# Side-chain substitutions in a minibinder against a bacterial LprI-like protein

The target was a bacterial protein containing a lysozyme inhibitor LprI-like N-terminal domain: MKCYPALLLLLATTAAQAGDDCNEPTTQAAMNICAMQDYARADAALNAAYKKLVSTLDKAQLGRLKTAQRAWIGFRDAQCDYEAGAYEGGSIAPLIHSGCLSTLTEQRTKALTALLDMP

The starting design was a 64-residue minibinder with four helices: QEILTPKELSKLVKEKKFGSSEEAEEIAEKLFKFLMSMKTLPKKHKKFIKKYFKDPRKFLKLFI

Here is the predicted structure of the unmutated complex.
Amino acid sequence: MKCYPALLLLLATTAAQAGDDCNEPTTQAAMNICAMQDYARADAALNAAYKKLVSTLDKAQLGRLKTAQRAWIGFRDAQCDYEAGAYEGGSIAPLIHSGCLSTLTEQRTKALTALLDMP
Amino acid sequence: QEILTPKELSKLVKEKKFGSSEEAEEIAEKLFKFLMSMKTLPKKHKKFIKKYFKDPRKFLKLFI
């Protein structure tokens, strides 16, 4: 049984804080919270991959990587704002936004890991 | 007839600019197809949206 939002008006708790089942979310609000959690994990994985790659670089290559990463962050944010903006005001917009951020961040992590990994 | 973008379709839904149940279902189908074609929308999100599409009126509420 999931927690009812109406019972938590004053507590500002959400389905995510009540241990909502992100394997099978049943409401749009729960799905949006779970999508944000997925993005947080993808972002953490990106940061770990980035730090690993940084540790292998001389000063010149570090500067180039930092420039590339800043440009990529700008692209990610702008692209996902654009994609979610088509649905502005609807409860689906946060889902599109978080999903876009997760997908692009996972793709970037794979790209950075490929540069690091010499199997 | 005219090819409407997802933003234009969403605006029609928000403004309730459809006169019949049949028009509402047509708009819902177009929005659903667009969402399913998005490369940036994860599979789990598409799966969740498919559940809503089983009831087109419930699905359209996602856009309001």

The site on the target combined a helical surface, including Met31, Asp38, Glu83, Tyr87, Ile92, Leu95 and Ile96, with loops around Thr26 and Ser91. All structures here were models, and every statement about binding was a prediction drawn from them, not a measurement. Each mutant was compared with its parent, the best design up to that point.

## The surface around target Ile92 and its margins

The first mutant combined Met38→Trp, Ile49→Phe and Leu62→His. Met38 had rested on target Glu83 and Ile96, and Ile49 on Leu95, while Leu62 had touched Gln28 and Ile92 and paired its backbone with Ser91 and Ile92. The mutant came out far behind in the prediction. No reliable pose emerged; fitting rings in place of all these flexible side chains may have crowded the interface.

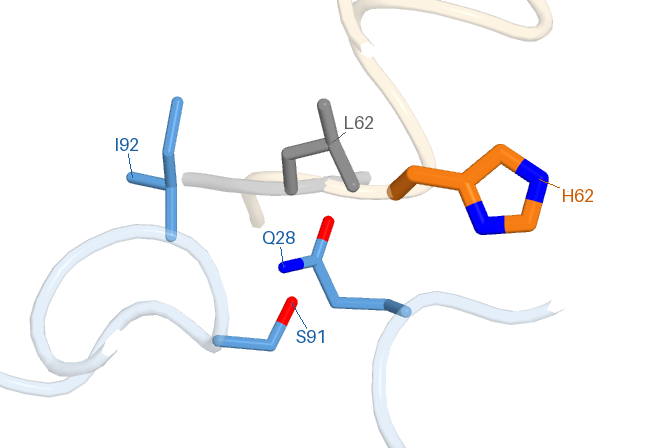
Leu62→His, laid onto the parent's pose near target Gln28, Ser91 and Ile92, with the old side chain gray, the new one orange and target residues blue. Only one of the repeated predictions is pictured each time, with dashes for its possible hydrogen bonds; the discussion ignores those that don't recur across predictions.

Ile49→Leu and Tyr52→Met altered the third helix, where Ile49 had met target Leu95 and Tyr52 had hydrogen-bonded to the Gln28 backbone. The modelled interaction got stronger, and this mutant became the parent. Leu49 reached target Ile92 as well as Leu95, whereas Met52 only grazed Thr26. Moving the side-chain branch outward may have suited this hydrophobic patch, although the substitutions were not separated.

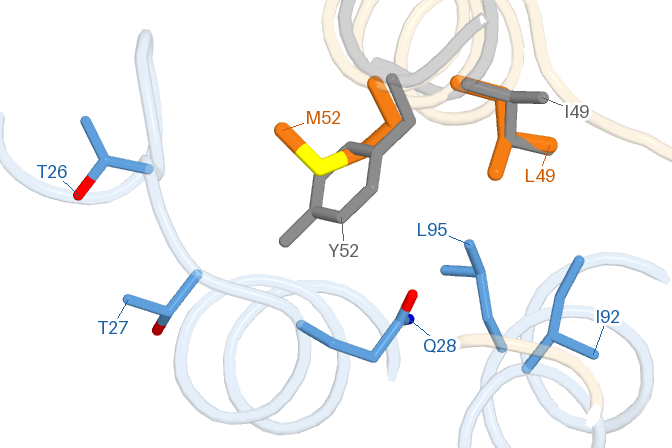
Ile49→Leu and Tyr52→Met near target Thr26, Gln28, Ile92 and Leu95.

Next came Thr40→Met, Phe48→Asn and Leu62→Gln. Thr40 had hydrogen-bonded to target Glu83, Phe48 had covered Thr27, Gln28 and Met31, and Leu62 had leaned on Gln28. Predicted binding weakened sharply. Met40 added packing on target Thr103 and Leu104 but lost the Glu83 bond, Asn48 touched only Pro25 and Met31, and Gln62 bonded to Ser91 without the backbone pairing to Ile92. The new contacts apparently did not repay those losses.

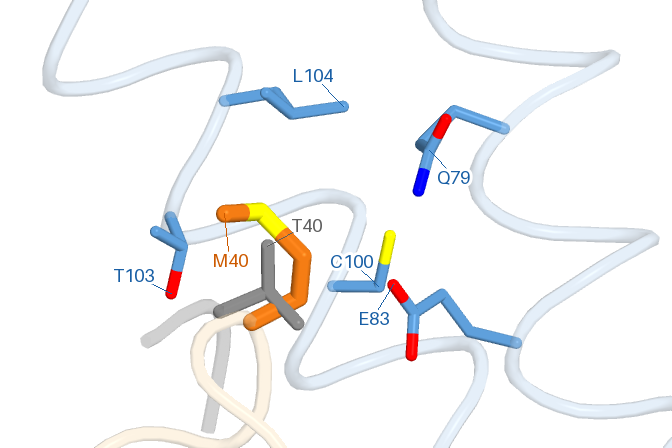
Thr40→Met beside target Glu83, Cys100, Thr103 and Leu104.

Another mutant carried Pro6→Lys, Lys47→Ser and Leu49→Met. Pro6 had lain against target Tyr87 and Leu49 against Ile92 and Leu95; Lys47 had no steady partner. It fell far behind in the prediction. Lys6 and Met49 kept the old partners, and Lys6 added target Ala86, but binder Leu35 and Met38 lost Ile92 and Glu83, respectively. These small shifts did not clearly explain so large a decline.

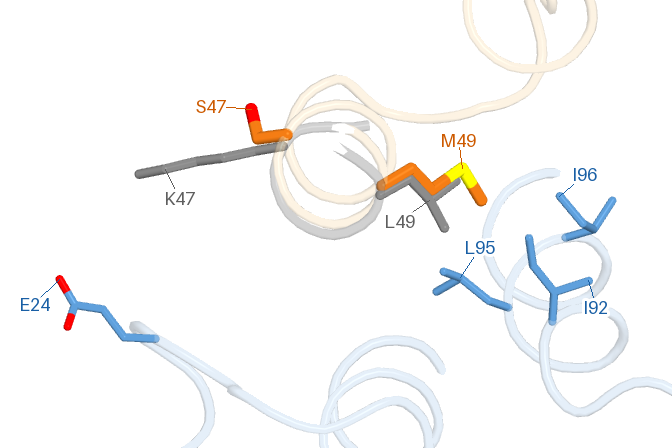
Leu49→Met and Lys47→Ser, with target Glu24, Ile92, Leu95 and Ile96.

In the fourth helix, Leu62→Phe and Phe63→His replaced the residue paired with the target Ser91–Ile92 backbone and the ring resting on Tyr87 and Ile92. The modelled interaction became much weaker. The complex could not be placed with confidence, perhaps because histidine was too polar for that patch or phenylalanine too bulky for the backbone pairing.

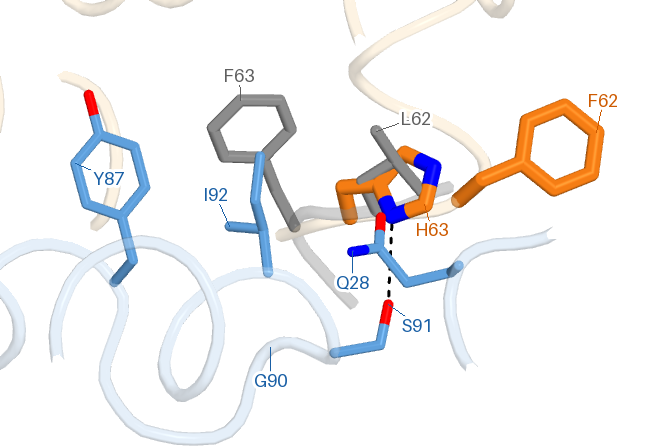
Leu62→Phe and Phe63→His near target Gln28, Tyr87, Ser91 and Ile92.

Lys7→Trp was paired with Thr40→Ile. Lys7 had touched target Ala86, and Thr40 had packed against Glu83 and Cys100, bonding to Glu83 and, through its backbone, Thr103. The prediction was essentially unchanged, and the parent stayed. Trp7 extended to target Gly85, binder Ser10 gained a bond to the Ala86 backbone, and Ile40 kept everything except the Glu83 bond. That bond was either dispensable or offset by the gains.

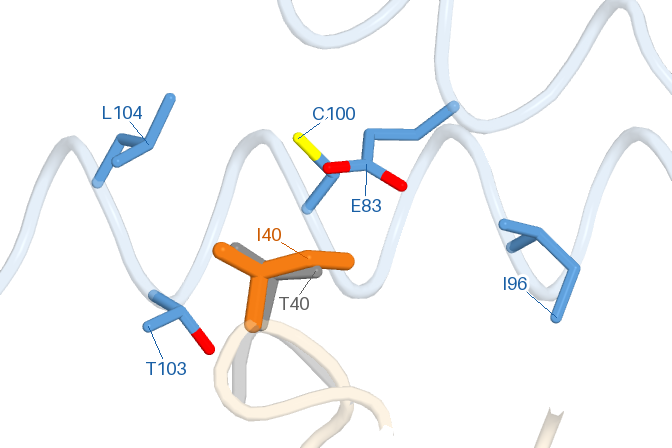
Thr40→Ile beside target Glu83, Cys100 and Thr103.

Pro6→Ala, Lys44→Arg and Leu49→Ala followed. Pro6 had touched target Tyr87, and Leu49 had touched Ile92 and Leu95; Lys44 had contacted Met31 and the Cys22 backbone and formed a salt bridge with Asp38. This mutant came out behind in the prediction. Ala6 and Arg44 preserved their contacts, though Arg44 lay near the like charge of target Arg41. Ala49 made no steady contact, so the lost hydrophobic packing was the likeliest cause.

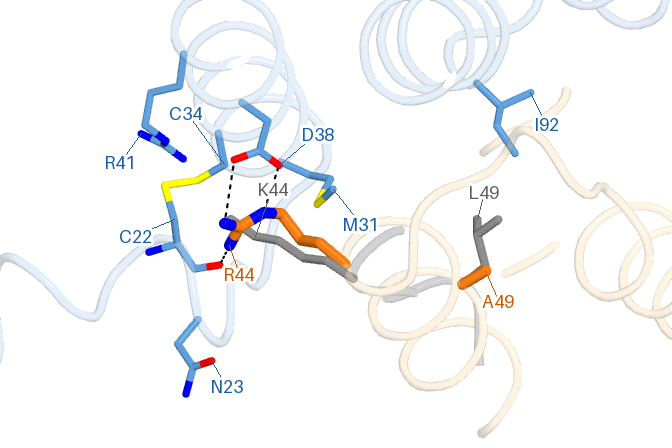
Lys44→Arg and Leu49→Ala, with target Cys22, Asp38, Arg41 and Ile92.

Lys7→Arg and Leu35→Gln changed a contact with target Ala86 and a side chain nestled among Tyr87, Ile92 and Ile96. A much weaker interaction was predicted. There was no dependable pose to inspect, but burying a polar amide among those nonpolar groups was plausibly costlier than exchanging one positive residue for another.

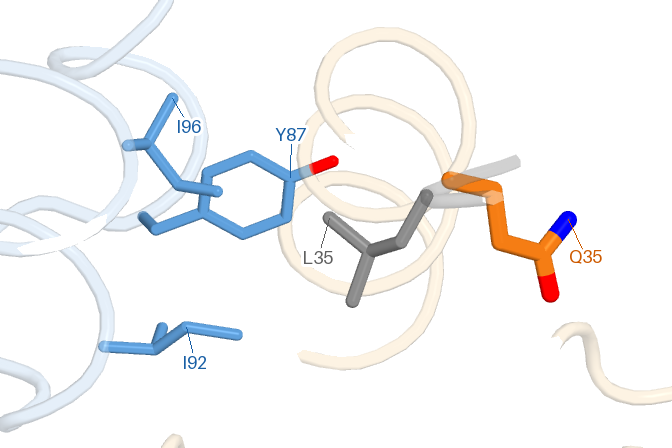
Leu35→Gln, laid onto the parent's pose, with target Tyr87, Ile92 and Ile96.

## The target helix bearing Met31 and Asp38, and neighbouring contacts

Leu31→Ile and His45→Phe were made together. Binder Leu31 had only brushed target Tyr87, while His45 had packed against target Met31, Ala35 and Leu95. The mutant finished far behind in the prediction. Phe45 added target Gly99, but Ile31 had no steady contact, and binder Leu35 and Leu49 lost Ile92 and Leu95, respectively. Either the nonpolar ring or a β-branched residue in the second helix could have disturbed the fit.

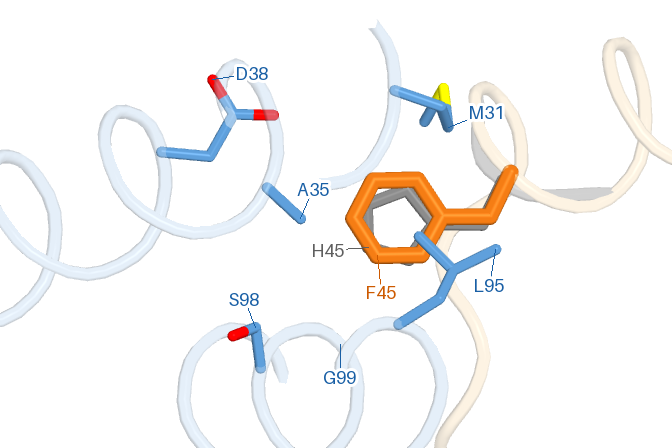
His45→Phe among target Met31, Ala35, Asp38, Leu95 and Gly99.

The same histidine changed again in a mutant bearing Pro6→Ala, Lys14→Gln and His45→Tyr. Pro6 had contacted target Tyr87, and Lys14 the Glu88 backbone. This combination came out ahead in the prediction and became the parent. Ala6 and Gln14 retained those contacts, while Tyr45 kept the histidine's packing, reached target Gly99 and hydrogen-bonded to Asp38. A ring tipped with a hydroxyl seemed well matched to a hydrophobic surface ending in a carboxylate, though its contribution was not isolated.

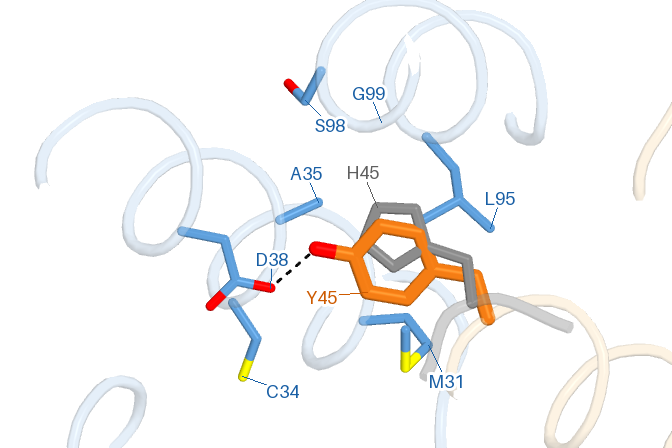
His45→Tyr among target Met31, Ala35, Asp38, Leu95 and Gly99.

Tyr45→Met and Leu49→Tyr then replaced that Asp38-bonded ring and the leucine resting on target Ile92. The modelled interaction got far weaker. Met45 kept the packing without the hydrogen bond; Tyr49 bonded to target Gln28 and touched Ile92 and Leu95, but binder Leu35 and Leu41 both lost Ile96. The missing bond, or displacement by the larger residue at 49, may have been responsible.

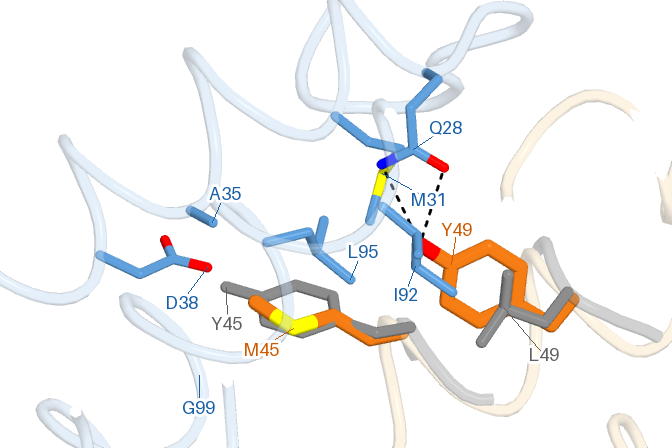
Tyr45→Met and Leu49→Tyr, with target Gln28, Asp38, Ile92 and Leu95.

Leu35→Gln returned, now with Met38→Phe. Leu35 had packed against target Tyr87, Ile92 and Ile96, and Met38 against Glu83 and Ile96. The prediction put this mutant far behind. Again no trustworthy pose was found, strengthening the suspicion against glutamine at 35 without clearing the ring at 38.

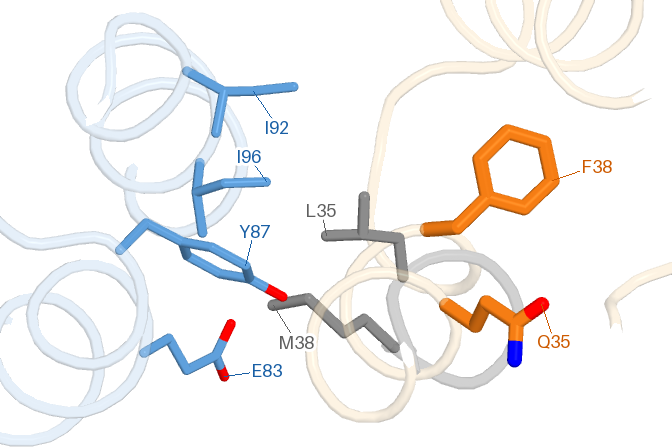
Leu35→Gln and Met38→Phe near target Glu83, Tyr87, Ile92 and Ile96.

## The target loops around Thr26 and Ser91, and the helices between

Ser10→Thr accompanied Phe48→Gln. Ser10 had scarcely reached target Ala86 and Tyr87, whereas Phe48 had spread across Thr26, Thr27, Gln28 and Met31. The modelled interaction strengthened, making this the new parent. Thr10 bonded to the target Ala86 backbone and packed on Tyr87; Gln48 bonded to the Thr26 backbone and touched Pro25 and Met31. Binder Tyr45 also gained a bond to the Cys34 backbone. Satisfying exposed backbone groups probably helped, though the credit could not be divided.

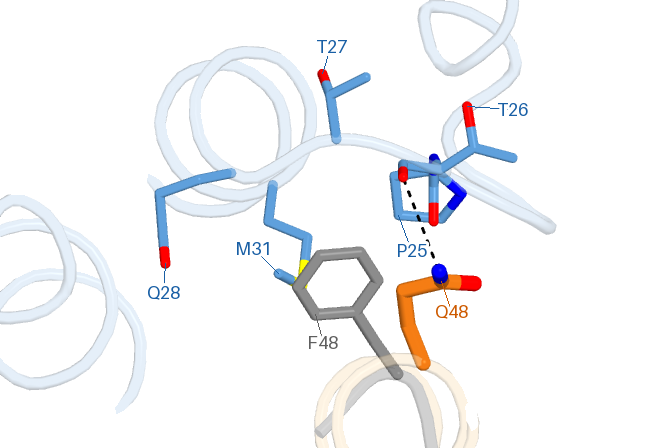
Phe48→Gln beside target Pro25, Thr26 and Met31.

Met52→Gln and Ile64→Leu affected a residue lying on target Thr27 and Met31 and a terminal one skimming Gly89, Gly90 and Ser91. The mutant drew level in the prediction and was not kept. Gln52 traded packing for a bond to the target Thr26 backbone, and Leu64 paired its backbone with Ser91. At these edges, added hydrogen bonds may merely have balanced lost packing and displaced water.

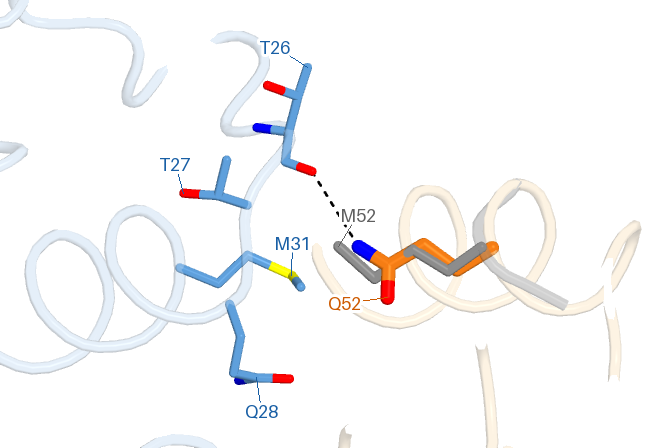
Met52→Gln near target Thr26, Thr27 and Met31.

With Leu35→Ile and Lys44→Arg, the outgoing residues had been a leucine on target Tyr87 and Ile92 and a lysine bound to Asp38 and the Cys22 backbone. Predicted binding held about steady, so the parent remained. Ile35 added target Ile96, while Arg44 kept the salt bridge but lost the Cys22 bond. Preserving hydrophobicity at one position and charge at the other apparently sufficed.

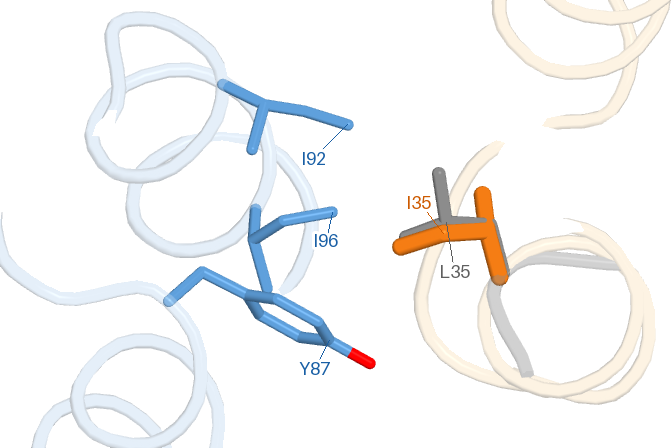
Leu35→Ile among target Tyr87, Ile92 and Ile96.

Tyr45→Asn, Phe63→Asp and Ile64→Lys formed another mutant. Tyr45 had spanned target Pro25, Met31 and Leu95 while bonding to Asp38 and the Cys34 and Ala35 backbone; Phe63 had covered Tyr87 and Ile92, and Ile64 had grazed the Ser91 loop. The modelled interaction was greatly weakened. No confident pose remained, probably because small polar groups could not replace the aromatic packing.

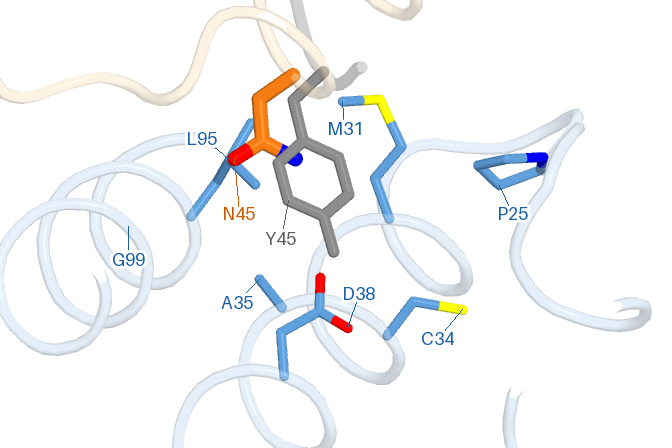
Tyr45→Asn near target Met31, Cys34, Ala35, Asp38 and Leu95.

Leu31→Trp enlarged a residue at the fringe of target Tyr87, and Tyr45→Phe removed the hydroxyl bonded to Asp38 and the nearby backbone. The mutant trailed its parent by a wide margin in the prediction. Trp31 packed against target Tyr87 and Ile92, and Phe45 kept the ring's packing but none of its hydrogen bonds. This pointed to the hydroxyl, although both Phe45 mutants also changed binder position 31, leaving that explanation open too.

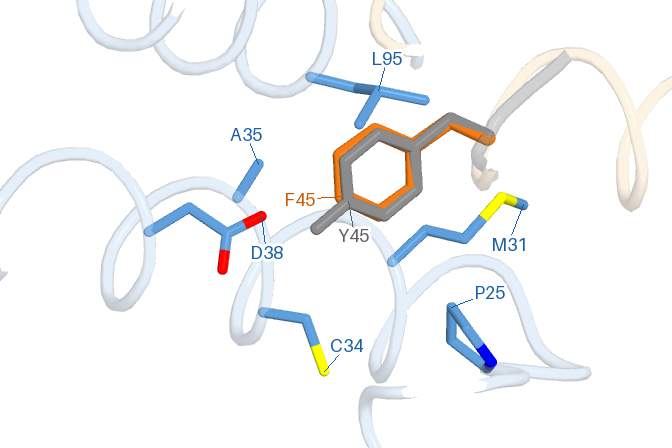
Tyr45→Phe among target Met31, Cys34, Ala35, Asp38 and Leu95.

Gln48→Asn and Met52→Thr shortened the side chain bonded to the target Thr26 backbone and the one lying across Thr27 and Met31. The pair came out behind in the prediction. Asn48 still touched target Pro25 and Met31 but lost Thr26, and Thr52 reached only Met31. Both were probably too short to engage the loop.

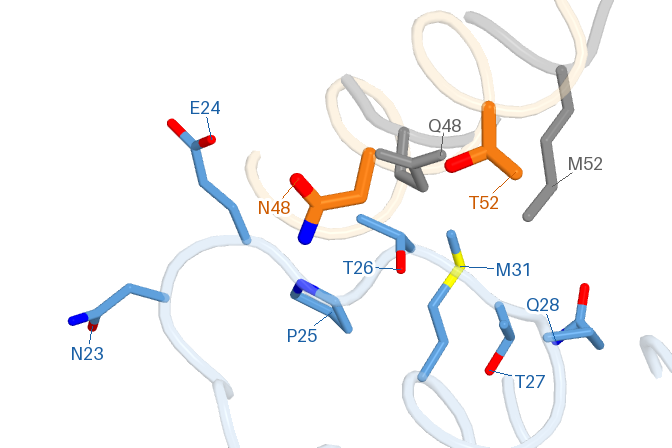
Gln48→Asn and Met52→Thr near target Pro25, Thr26, Thr27 and Met31.

## The resulting interface

The best design carried Pro6→Ala, Ser10→Thr, Lys14→Gln, His45→Tyr, Phe48→Gln, Ile49→Leu and Tyr52→Met. It came out far ahead of the starting design in the prediction, with a confidently modelled interface.

Its sequence was: QEILTAKELTKLVQEKKFGSSEEAEEIAEKLFKFLMSMKTLPKKYKKQLKKMFKDPRKFLKLFI

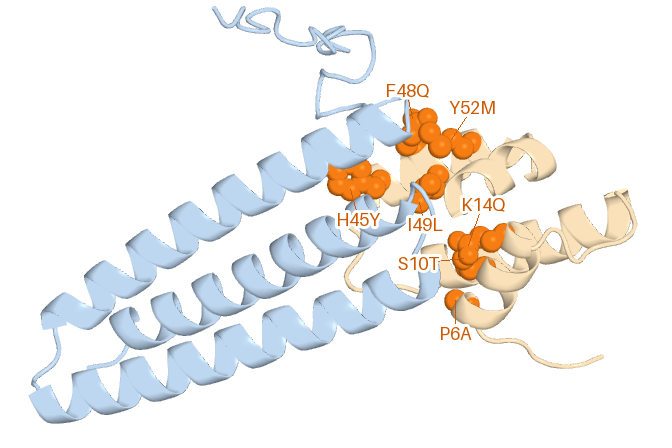
The final complex, with the target pale blue, the binder pale orange and side chains that differ from the start as orange spheres.

Since substitutions always came in groups, the preferences at single positions remained inferences. The predictions favored a hydrophobic centre over target Tyr87, Ile92 and Ile96, built from leucine or isoleucine at binder position 35, Met38, Leu49 and Phe63, with Leu62 pairing its backbone to target Ser91 and Ile92. Against the helix bearing target Met31 and Asp38, they favored tyrosine at 45, supplying both ring and hydroxyl, and a positive residue at 44. At the rim, they favored Thr10 and Gln48, which reached the target backbone at Ala86 and Thr26, while positions 7, 40, 52 and 64 tolerated some variation.

The changes to avoid, by the same predictions, were polar residues at binder positions 35 and 63, rings at 38, 49 or 62, loss of the tyrosine at 45, and side chains too short to reach the target at 48 and 49.